A nanobody against an Avd-like protein

The starting design is a nanobody modelled against a helical surface of its target, an Avd-like protein.

Target sequence: MALAKDLQIYKDTFELVDKLTAMKVGFPRMYRYDLGEKMTSVALELFEYIQLANMYADNRHQYMMGFRVKFELLKTILRLCFKRKLFSEKQAADICRLTTIIGRQATAWGNSKKG

Starting nanobody: QVQLVESGGGLVQAGGSLRLSCAASGSEEFPFLPGWYRQAPGKQRELVAAIYLFDFLRYADSVKGRFTISRDNAKNTVYLQMNSLKPGDTAVYYCNLRVLDDDEWRDYWGQGTQVTVSS

Folding the sequences together gives this model.
């Protein structure tokens, strides 16, 4: 059984969360402690689902469905942040690159079977 | 290598409808921003509709309320539903994909499909 931190979905999610945490520092104060905190809080929850899906392979599909719910919430929050001009165009494009990759990985992993 | 294959053009009477399709291959691992552009004879190519970052939609004023851009990520296909067509919509329609690769935007274009709206 691989450690969760060695999974590609974990690595890419870590990169996303790291970037979002750094970008939040630049939010105007009025957004940092509400919308910004929600953004990073929801993003951190993704790791719980990755751990559970790794630890309990028989329930992987179920845990990855939970991942998908939180991931869609995160994407909605990111969309709101972009609408409020909290991300530059370059930052937003980089976020979209990561969310696209992570979304594909989550679908593939949730549908995978043992060998 | 990204390849775009457009379909759905043709001749239609004013007031009619067409649906354009653009099947993309070769860019499945990168986010892309799809768009439809058109060029009438003697005019510059103009944006018709696009899906921007975070799925915000862009439409030319002349087509708002009549045209709808959409995509099906499972099929890697982008659509343009064109309703209430007018003779002024006559043009070659081009599918465009803007892809972010290594922090640089790259544009890919289809060969174009003719739409002709008769009065």
């Amino acid at each position: 059984m691989a450690l969760a931190k060695d999974l590609q979905i974990y690595k890419d999610t870590f990169e996303l969360v790291d970037k979002l945490t750094a970008m939040k520092v630049g939010f105007p104060r009025m957004y940092r402690y509400d919308l910004g905190e929600k953004m990073t809080s929801v993003a951190l929850e993704l790791f719980e689902y990755i751990q559970l899906a790794n630890m309990y392979a028989d329930n992987r599909h179920q845990y990855m469905m939970g991942f998908r719910v939180k991931f869609e919430l995160l994407k909605t929050i990111l969309r709101l942040c972009f609408k409020r001009k909290l991300f530059s165009e370059k930052q937003a494009a980089d976020i979209c690159r990561l969310t696209t990759i992570i979304g594909r990985q989550a679908t593939a992993w949730g549908n995978s079977k043992k060998g | 290598q990204v390849q775009l294959v457009e379909s759905g053009g043709g001749l239609v009477q004013a007031g009619g409808s067409l649906r354009l399709s653009c099947a993309a291959s070769g860019s499945e691992e990168f986010p892309f921003l799809p768009g439809w552009y058109r060029q009438a004879p003697g005019k510059q190519r103009e944006l018709v509709a696009a899906i921007y970052l975070f799925d915000f939609l862009r439409y030319a004023d002349s087509v708002k309320g009549r045209f709808t851009i959409s995509r099906d990520n499972a099929k890697n296909t982008v659509y343009l539903q064109m309703n209430s067509l007018k003779p002024g919509d006559t043009a070659v329609y081009y599918c465009n994909l803007r892809v972010l690769d290594d922090d640089e935007w790259r544009d890919y274009w289809g060969q174009g499909t003719q739409v002709t709206v008769s009065s």

Numbering runs sequentially along each chain, without an antibody scheme. In the binder's CDR2 loop, Tyr52, Leu53, Phe54 and Phe56 gather around target Phe82. CDR1 reaches target Cys96, Arg97 and Arg104, while CDR3 rests on target Lys90 and Ala93.

All structures and outcomes here are computed, and none is confirmed by experiment. Each variant is built on and compared with the baseline, the best design so far.

Is the variant with E28I, L53F and F56Q a gain, a loss or neutral for binding? It is predicted to be neutral, so the baseline stands. Binder Phe53 keeps the leucine's partners and adds target Glu89. However, Ile28 loses a backbone hydrogen bond to target Arg104, Gln56 leaves target Phe82 and Lys83, and binder Trp105 leaves target Ala93. These changes may offset one another.

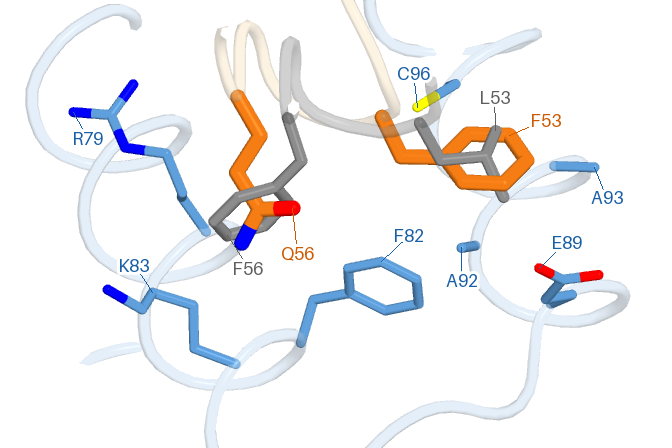
L53F and F56Q, with old side chains gray, new ones orange and target residues, including Arg79, Phe82 and Glu89, blue. Here and below, any dashes link polar atoms that lie close in one sampled model; the discussion ignores those that don't recur across predictions.

Keep or toss L53I? Toss it, as predicted binding is far worse. Binder Leu53 fits against target Phe82, Ala92, Ala93 and Cys96, but the variant cannot be placed reliably. Isoleucine is also hydrophobic, so its branching near the backbone may be the difficulty.

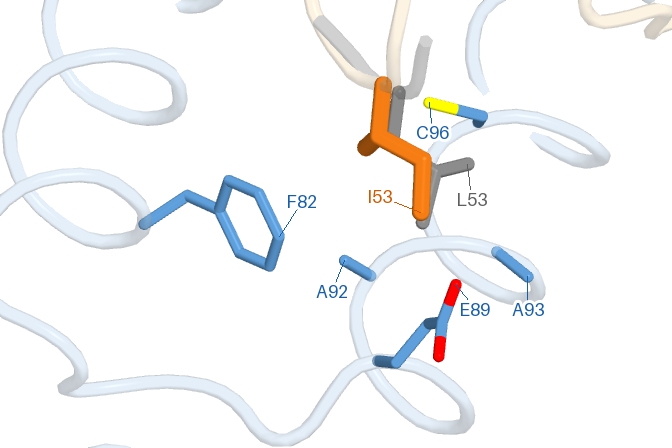
L53I beside target Phe82, Ala92, Ala93 and Cys96.

What happens to binding if Y52M is introduced? Predicted binding decreases. Binder Tyr52 lies against target Phe82 and hydrogen-bonds to target Glu89. Methionine has neither ring nor hydroxyl, which may matter in this version of the loop, though the variant's placement is uncertain.

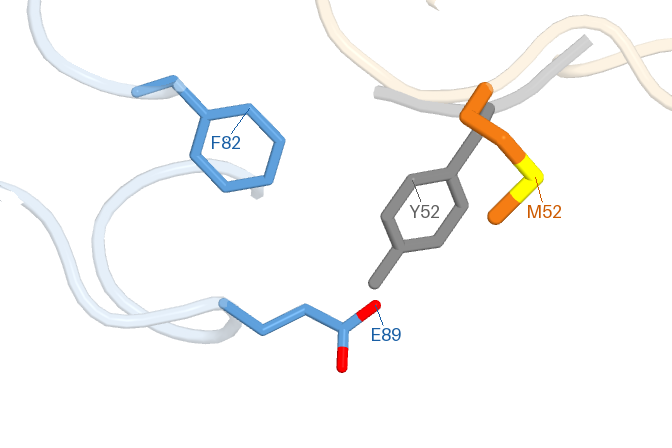
Y52M beside target Phe82 and Glu89.

Might P31W, Y52N and F54Q together bind better or more poorly? Much poorer binding is expected, and no dependable arrangement emerges. In the baseline, binder Pro31 meets target Cys96 and Arg97, and Phe54 nestles among target Leu78, Arg79, Phe82, Ala92, Ile95 and Cys96. Trading two aromatic rings for polar amides plausibly costs hydrophobic packing, but the three effects cannot be separated.

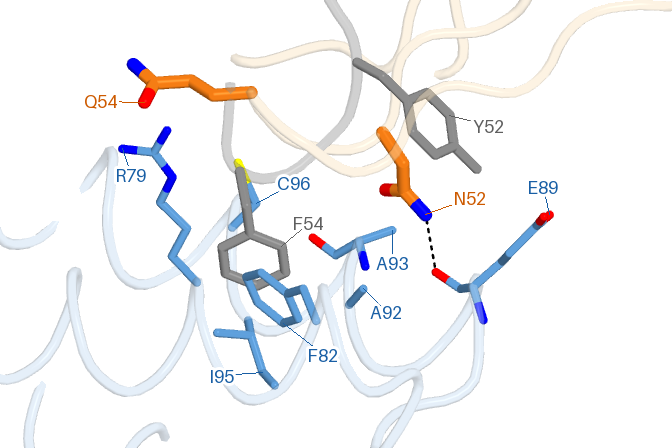
F54Q and Y52N near target Arg79, Phe82, Glu89 and Ile95.

Is complex formation favoured or disfavoured by E28I, P31I and Y52M? It is strongly disfavoured in the prediction. The original binder residues touch target Phe82, Glu89, Cys96, Arg97 and Arg104, and the variant has no clear position on the target. Y52M alone costs less, suggesting that the CDR1 pair adds to the damage.

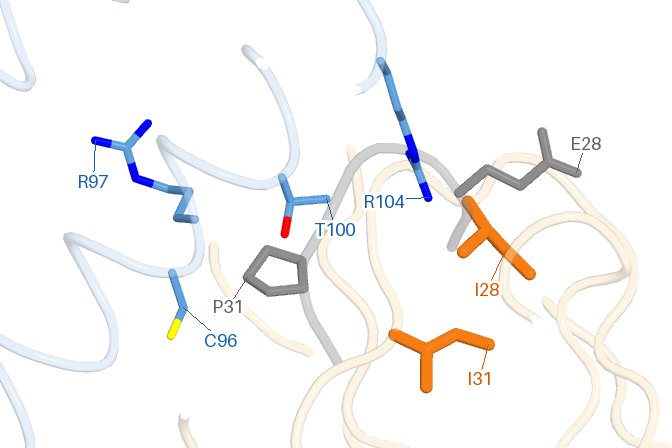
P31I and E28I, overlaid on the earlier design's pose, near target Cys96, Arg97 and Arg104.

Is S27T deleterious to binding? No, it is predicted to be neutral, and the starting design remains the baseline. Neither serine nor threonine at this binder position makes lasting contact with the target.

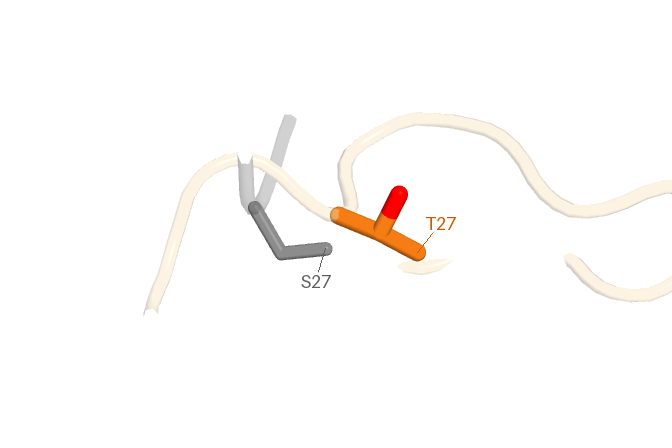
S27T, with no target residue near enough to draw.

Do F30A, Y52M and L53P amount to a gain, a loss or no change? They give a predicted gain and become the baseline. Binder Ala30 gives up a glancing contact with target Arg104, Met52 lies against target Glu89 without the former hydrogen bond, and Pro53 covers only target Phe82 and Ala92.

Elsewhere, binder Arg58 gains a salt bridge to target Glu89, while target Lys90 gains packing from binder Leu100 and a backbone hydrogen bond from binder Asp103. Proline restricts the backbone and may reseat the loop, though no substitution can be credited alone. Y52M, harmful by itself, is accommodated in this company.

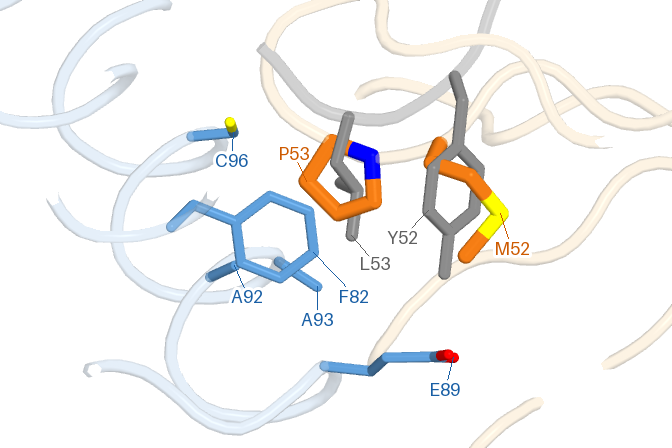
L53P and Y52M beside target Phe82, Glu89 and Ala92.

Should W105E be kept or tossed? Tossed, since modelled binding worsens greatly. Binder Trp105 spans target Glu89, Lys90 and Ala93, whereas the variant finds no convincing fit. Glutamate removes a broad packing surface and may also repel target Glu89.

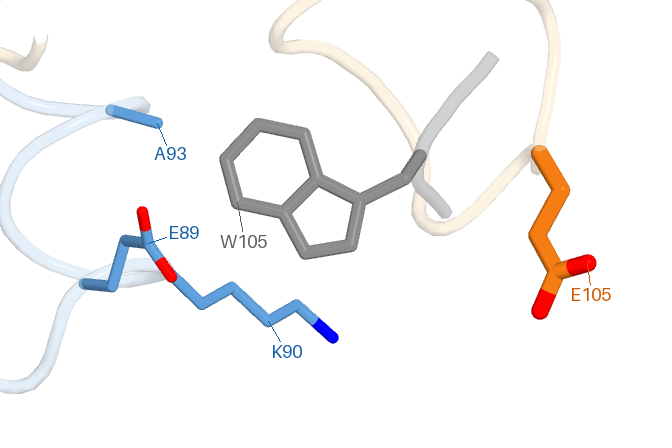
W105E beside target Glu89, Lys90 and Ala93.

What does introducing F56V do to binding? Predicted binding increases, and this variant becomes the baseline. Binder Val56 retains the ring's contacts with target Arg79, Phe82 and Lys83, and binder Met52 now reaches target Phe82 too. A smaller hydrophobic side chain may let the loop settle more closely.

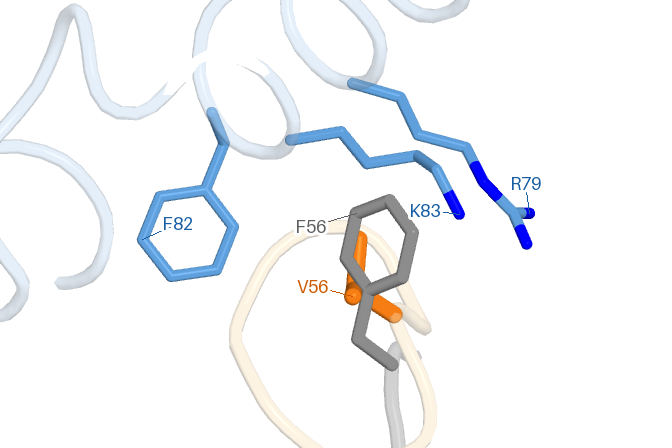
F56V beside target Arg79, Phe82 and Lys83.

Might E28I, P31I and F32I be expected to strengthen or weaken binding? Weaker binding is expected. Binder Pro31 touches only target Arg97, while Ile31 adds target Ala93, Asp94 and Cys96. Binder positions 28 and 32 have no stable contacts before or after. The contacts do not explain the loss, and a wider footprint evidently guarantees nothing.

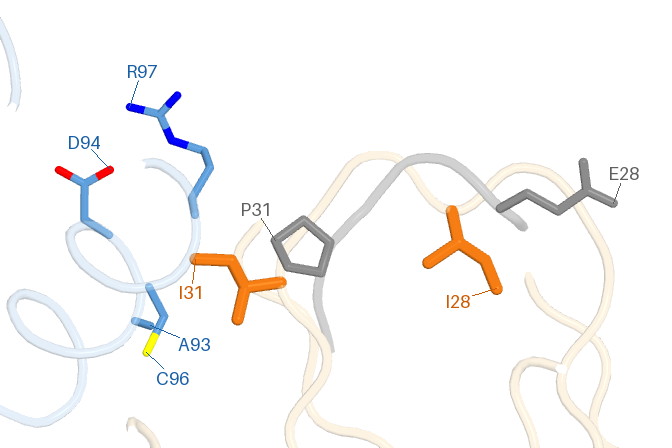
P31I and E28I, with target Ala93, Asp94, Cys96 and Arg97.

Does L100Q favour or disfavour the complex? It is computed to disfavour it heavily. Binder Leu100 sits against target Lys90, Ala93 and Asp94, but Gln100 merely grazes target Asp94 and Arg97. Binder Asp103 also loses its hydrogen bond to target Lys90, and Trp105 withdraws from target Glu89 and Lys90. The nonpolar leucine probably helps seat CDR3 as a whole.

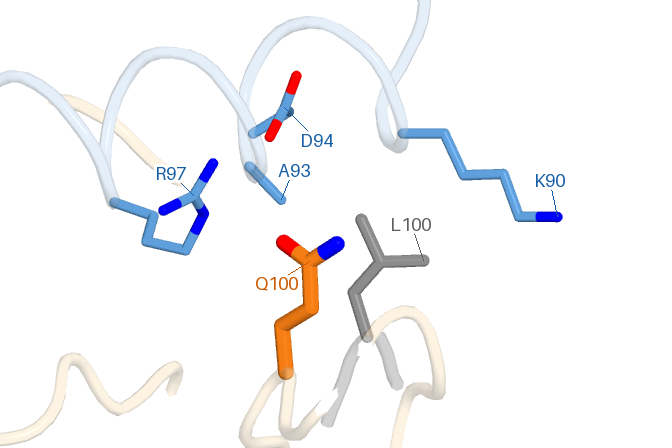
L100Q beside target Lys90, Ala93, Asp94 and Arg97.

Are E28I, F32I and R106Y together deleterious to binding? No, they are predicted to be advantageous, and all three join the baseline. None of these binder positions holds a target contact before or after, but binder Glu29 gains a salt bridge to target Arg104. The benefit may be indirect, through loop shape, and cannot be assigned to one substitution.

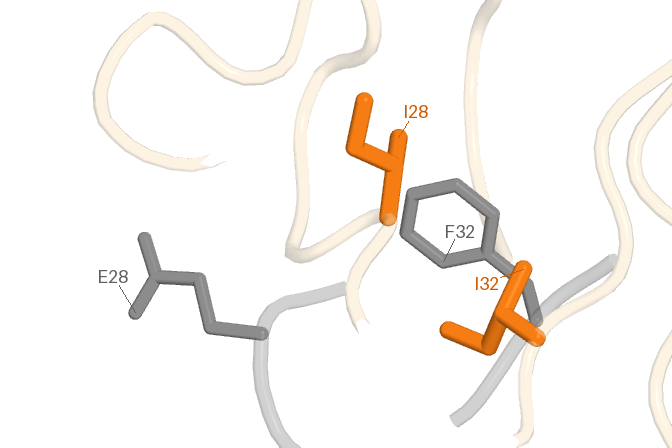
E28I and F32I, with the old binder overlaid on the new pose and no target residue near enough to draw.

Does F54V count as a gain, a loss or neutral? It is a large predicted loss. Binder Phe54 occupies the pocket lined by target Leu78, Phe82, Ala92, Ile95 and Cys96, with a backbone hydrogen bond to target Arg79. The variant docks in no trustworthy way, and valine is probably too short to fill that space.

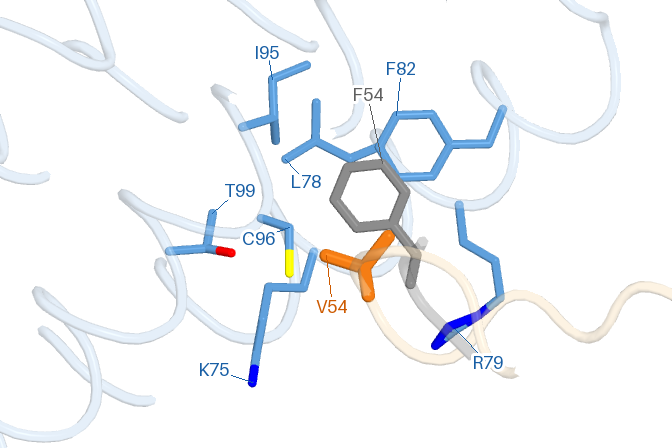
F54V among target Leu78, Arg79, Phe82 and Ile95.

Keep or toss the combination of F54Y, D55Y and W105H? Toss it, as predicted binding falls sharply. Binder Tyr54 hydrogen-bonds to target Thr99 and the backbone of target Ile95 and Cys96, but leaves target Phe82 and Ala92. Binder Tyr55 loses a backbone hydrogen bond to target Arg79, and His105 exchanges packing on target Glu89 and Lys90 for a hydrogen bond to target Asp94. The new polar bonds apparently fail to repay what is lost.

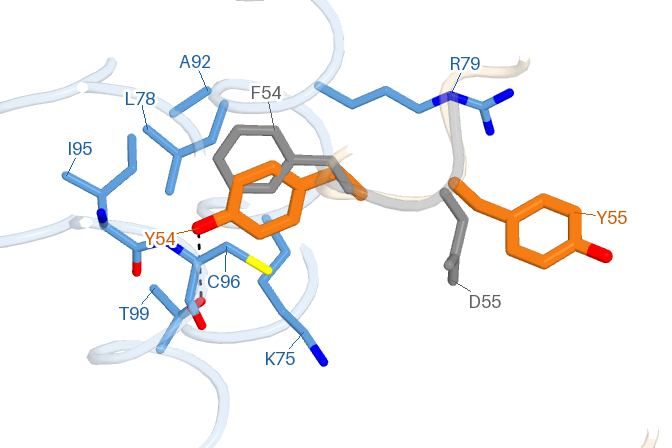
F54Y and D55Y near target Arg79, Ile95, Cys96 and Thr99.

What becomes of binding with P53F, R58H and L100Y? It drops steeply in the prediction. Binder Phe53 adds target Cys96, but His58 loses the salt bridge to target Glu89, and Tyr100 loses target Lys90. Binder Met52 also parts from target Phe82 and Glu89. Histidine, shorter and mostly uncharged, is probably a poor stand-in for arginine, although any of the three could contribute.

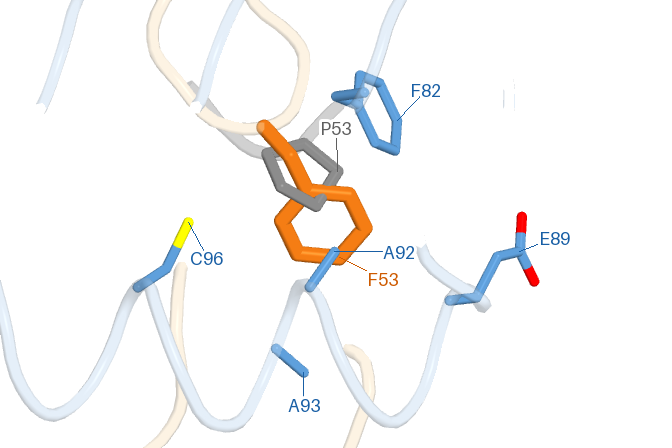
P53F beside target Phe82, Ala92, Ala93 and Cys96.

Might the F54I variant bind better or more poorly? Far poorer binding is expected, and its position on the target is unresolved. Isoleucine keeps binder position 54 hydrophobic, so the pocket between target Leu78, Phe82 and Ile95 seems to need phenylalanine's size and flat shape as well.

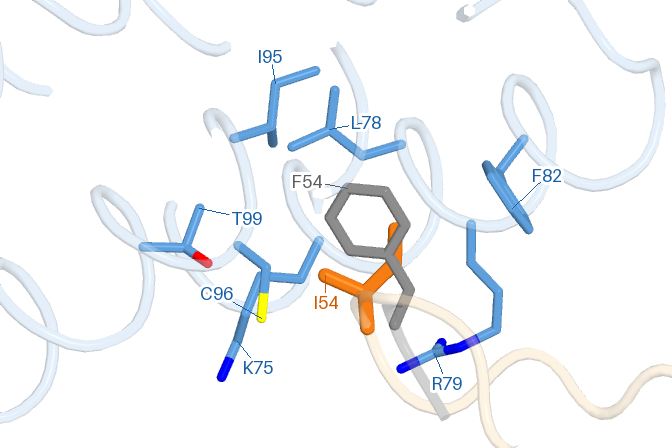
F54I among target Leu78, Arg79, Phe82 and Ile95.

The best design overall carries E28I, F30A, F32I, Y52M, L53P, F56V and R106Y. It is predicted to bind far better than the start, with a confidently modelled interface.

Final nanobody: QVQLVESGGGLVQAGGSLRLSCAASGSIEAPILPGWYRQAPGKQRELVAAIMPFDVLRYADSVKGRFTISRDNAKNTVYLQMNSLKPGDTAVYYCNLRVLDDDEWYDYWGQGTQVTVSS

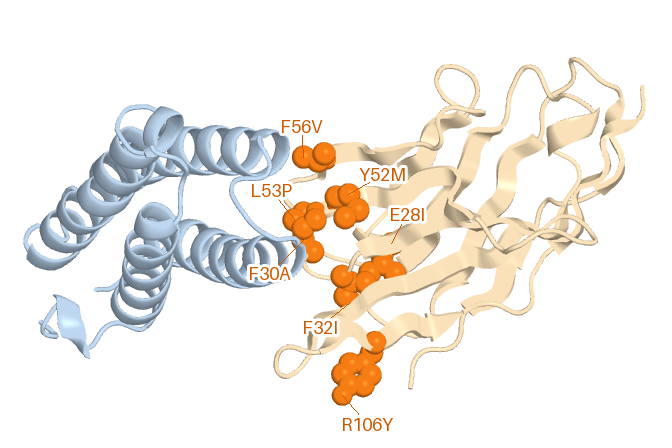
The whole final complex, with the target pale blue, the binder pale orange and side chains that differ from the start as orange spheres.

For this target, the predictions favour a hydrophobic CDR2 built around binder Phe54, with Met52, Pro53 and a compact Val56 against target Phe82. In CDR3 they favour nonpolar Leu100 and the broad ring of Trp105 over target Lys90 and Ala93. Complementary charges accompany this packing in the best design, pairing binder Arg58 with target Glu89 and binder Glu29 with target Arg104, though neither pair is tested alone. Backbone hydrogen bonds to target Arg79 and Lys90 complete the interface.

The predictions argue against valine or isoleucine at binder position 54, isoleucine at 53, glutamine at 100 and glutamate at 105. They also suggest keeping established packing rather than trading it for extra hydrogen bonds, and judging neighbouring substitutions together, since one that hurts alone can belong to a better combination.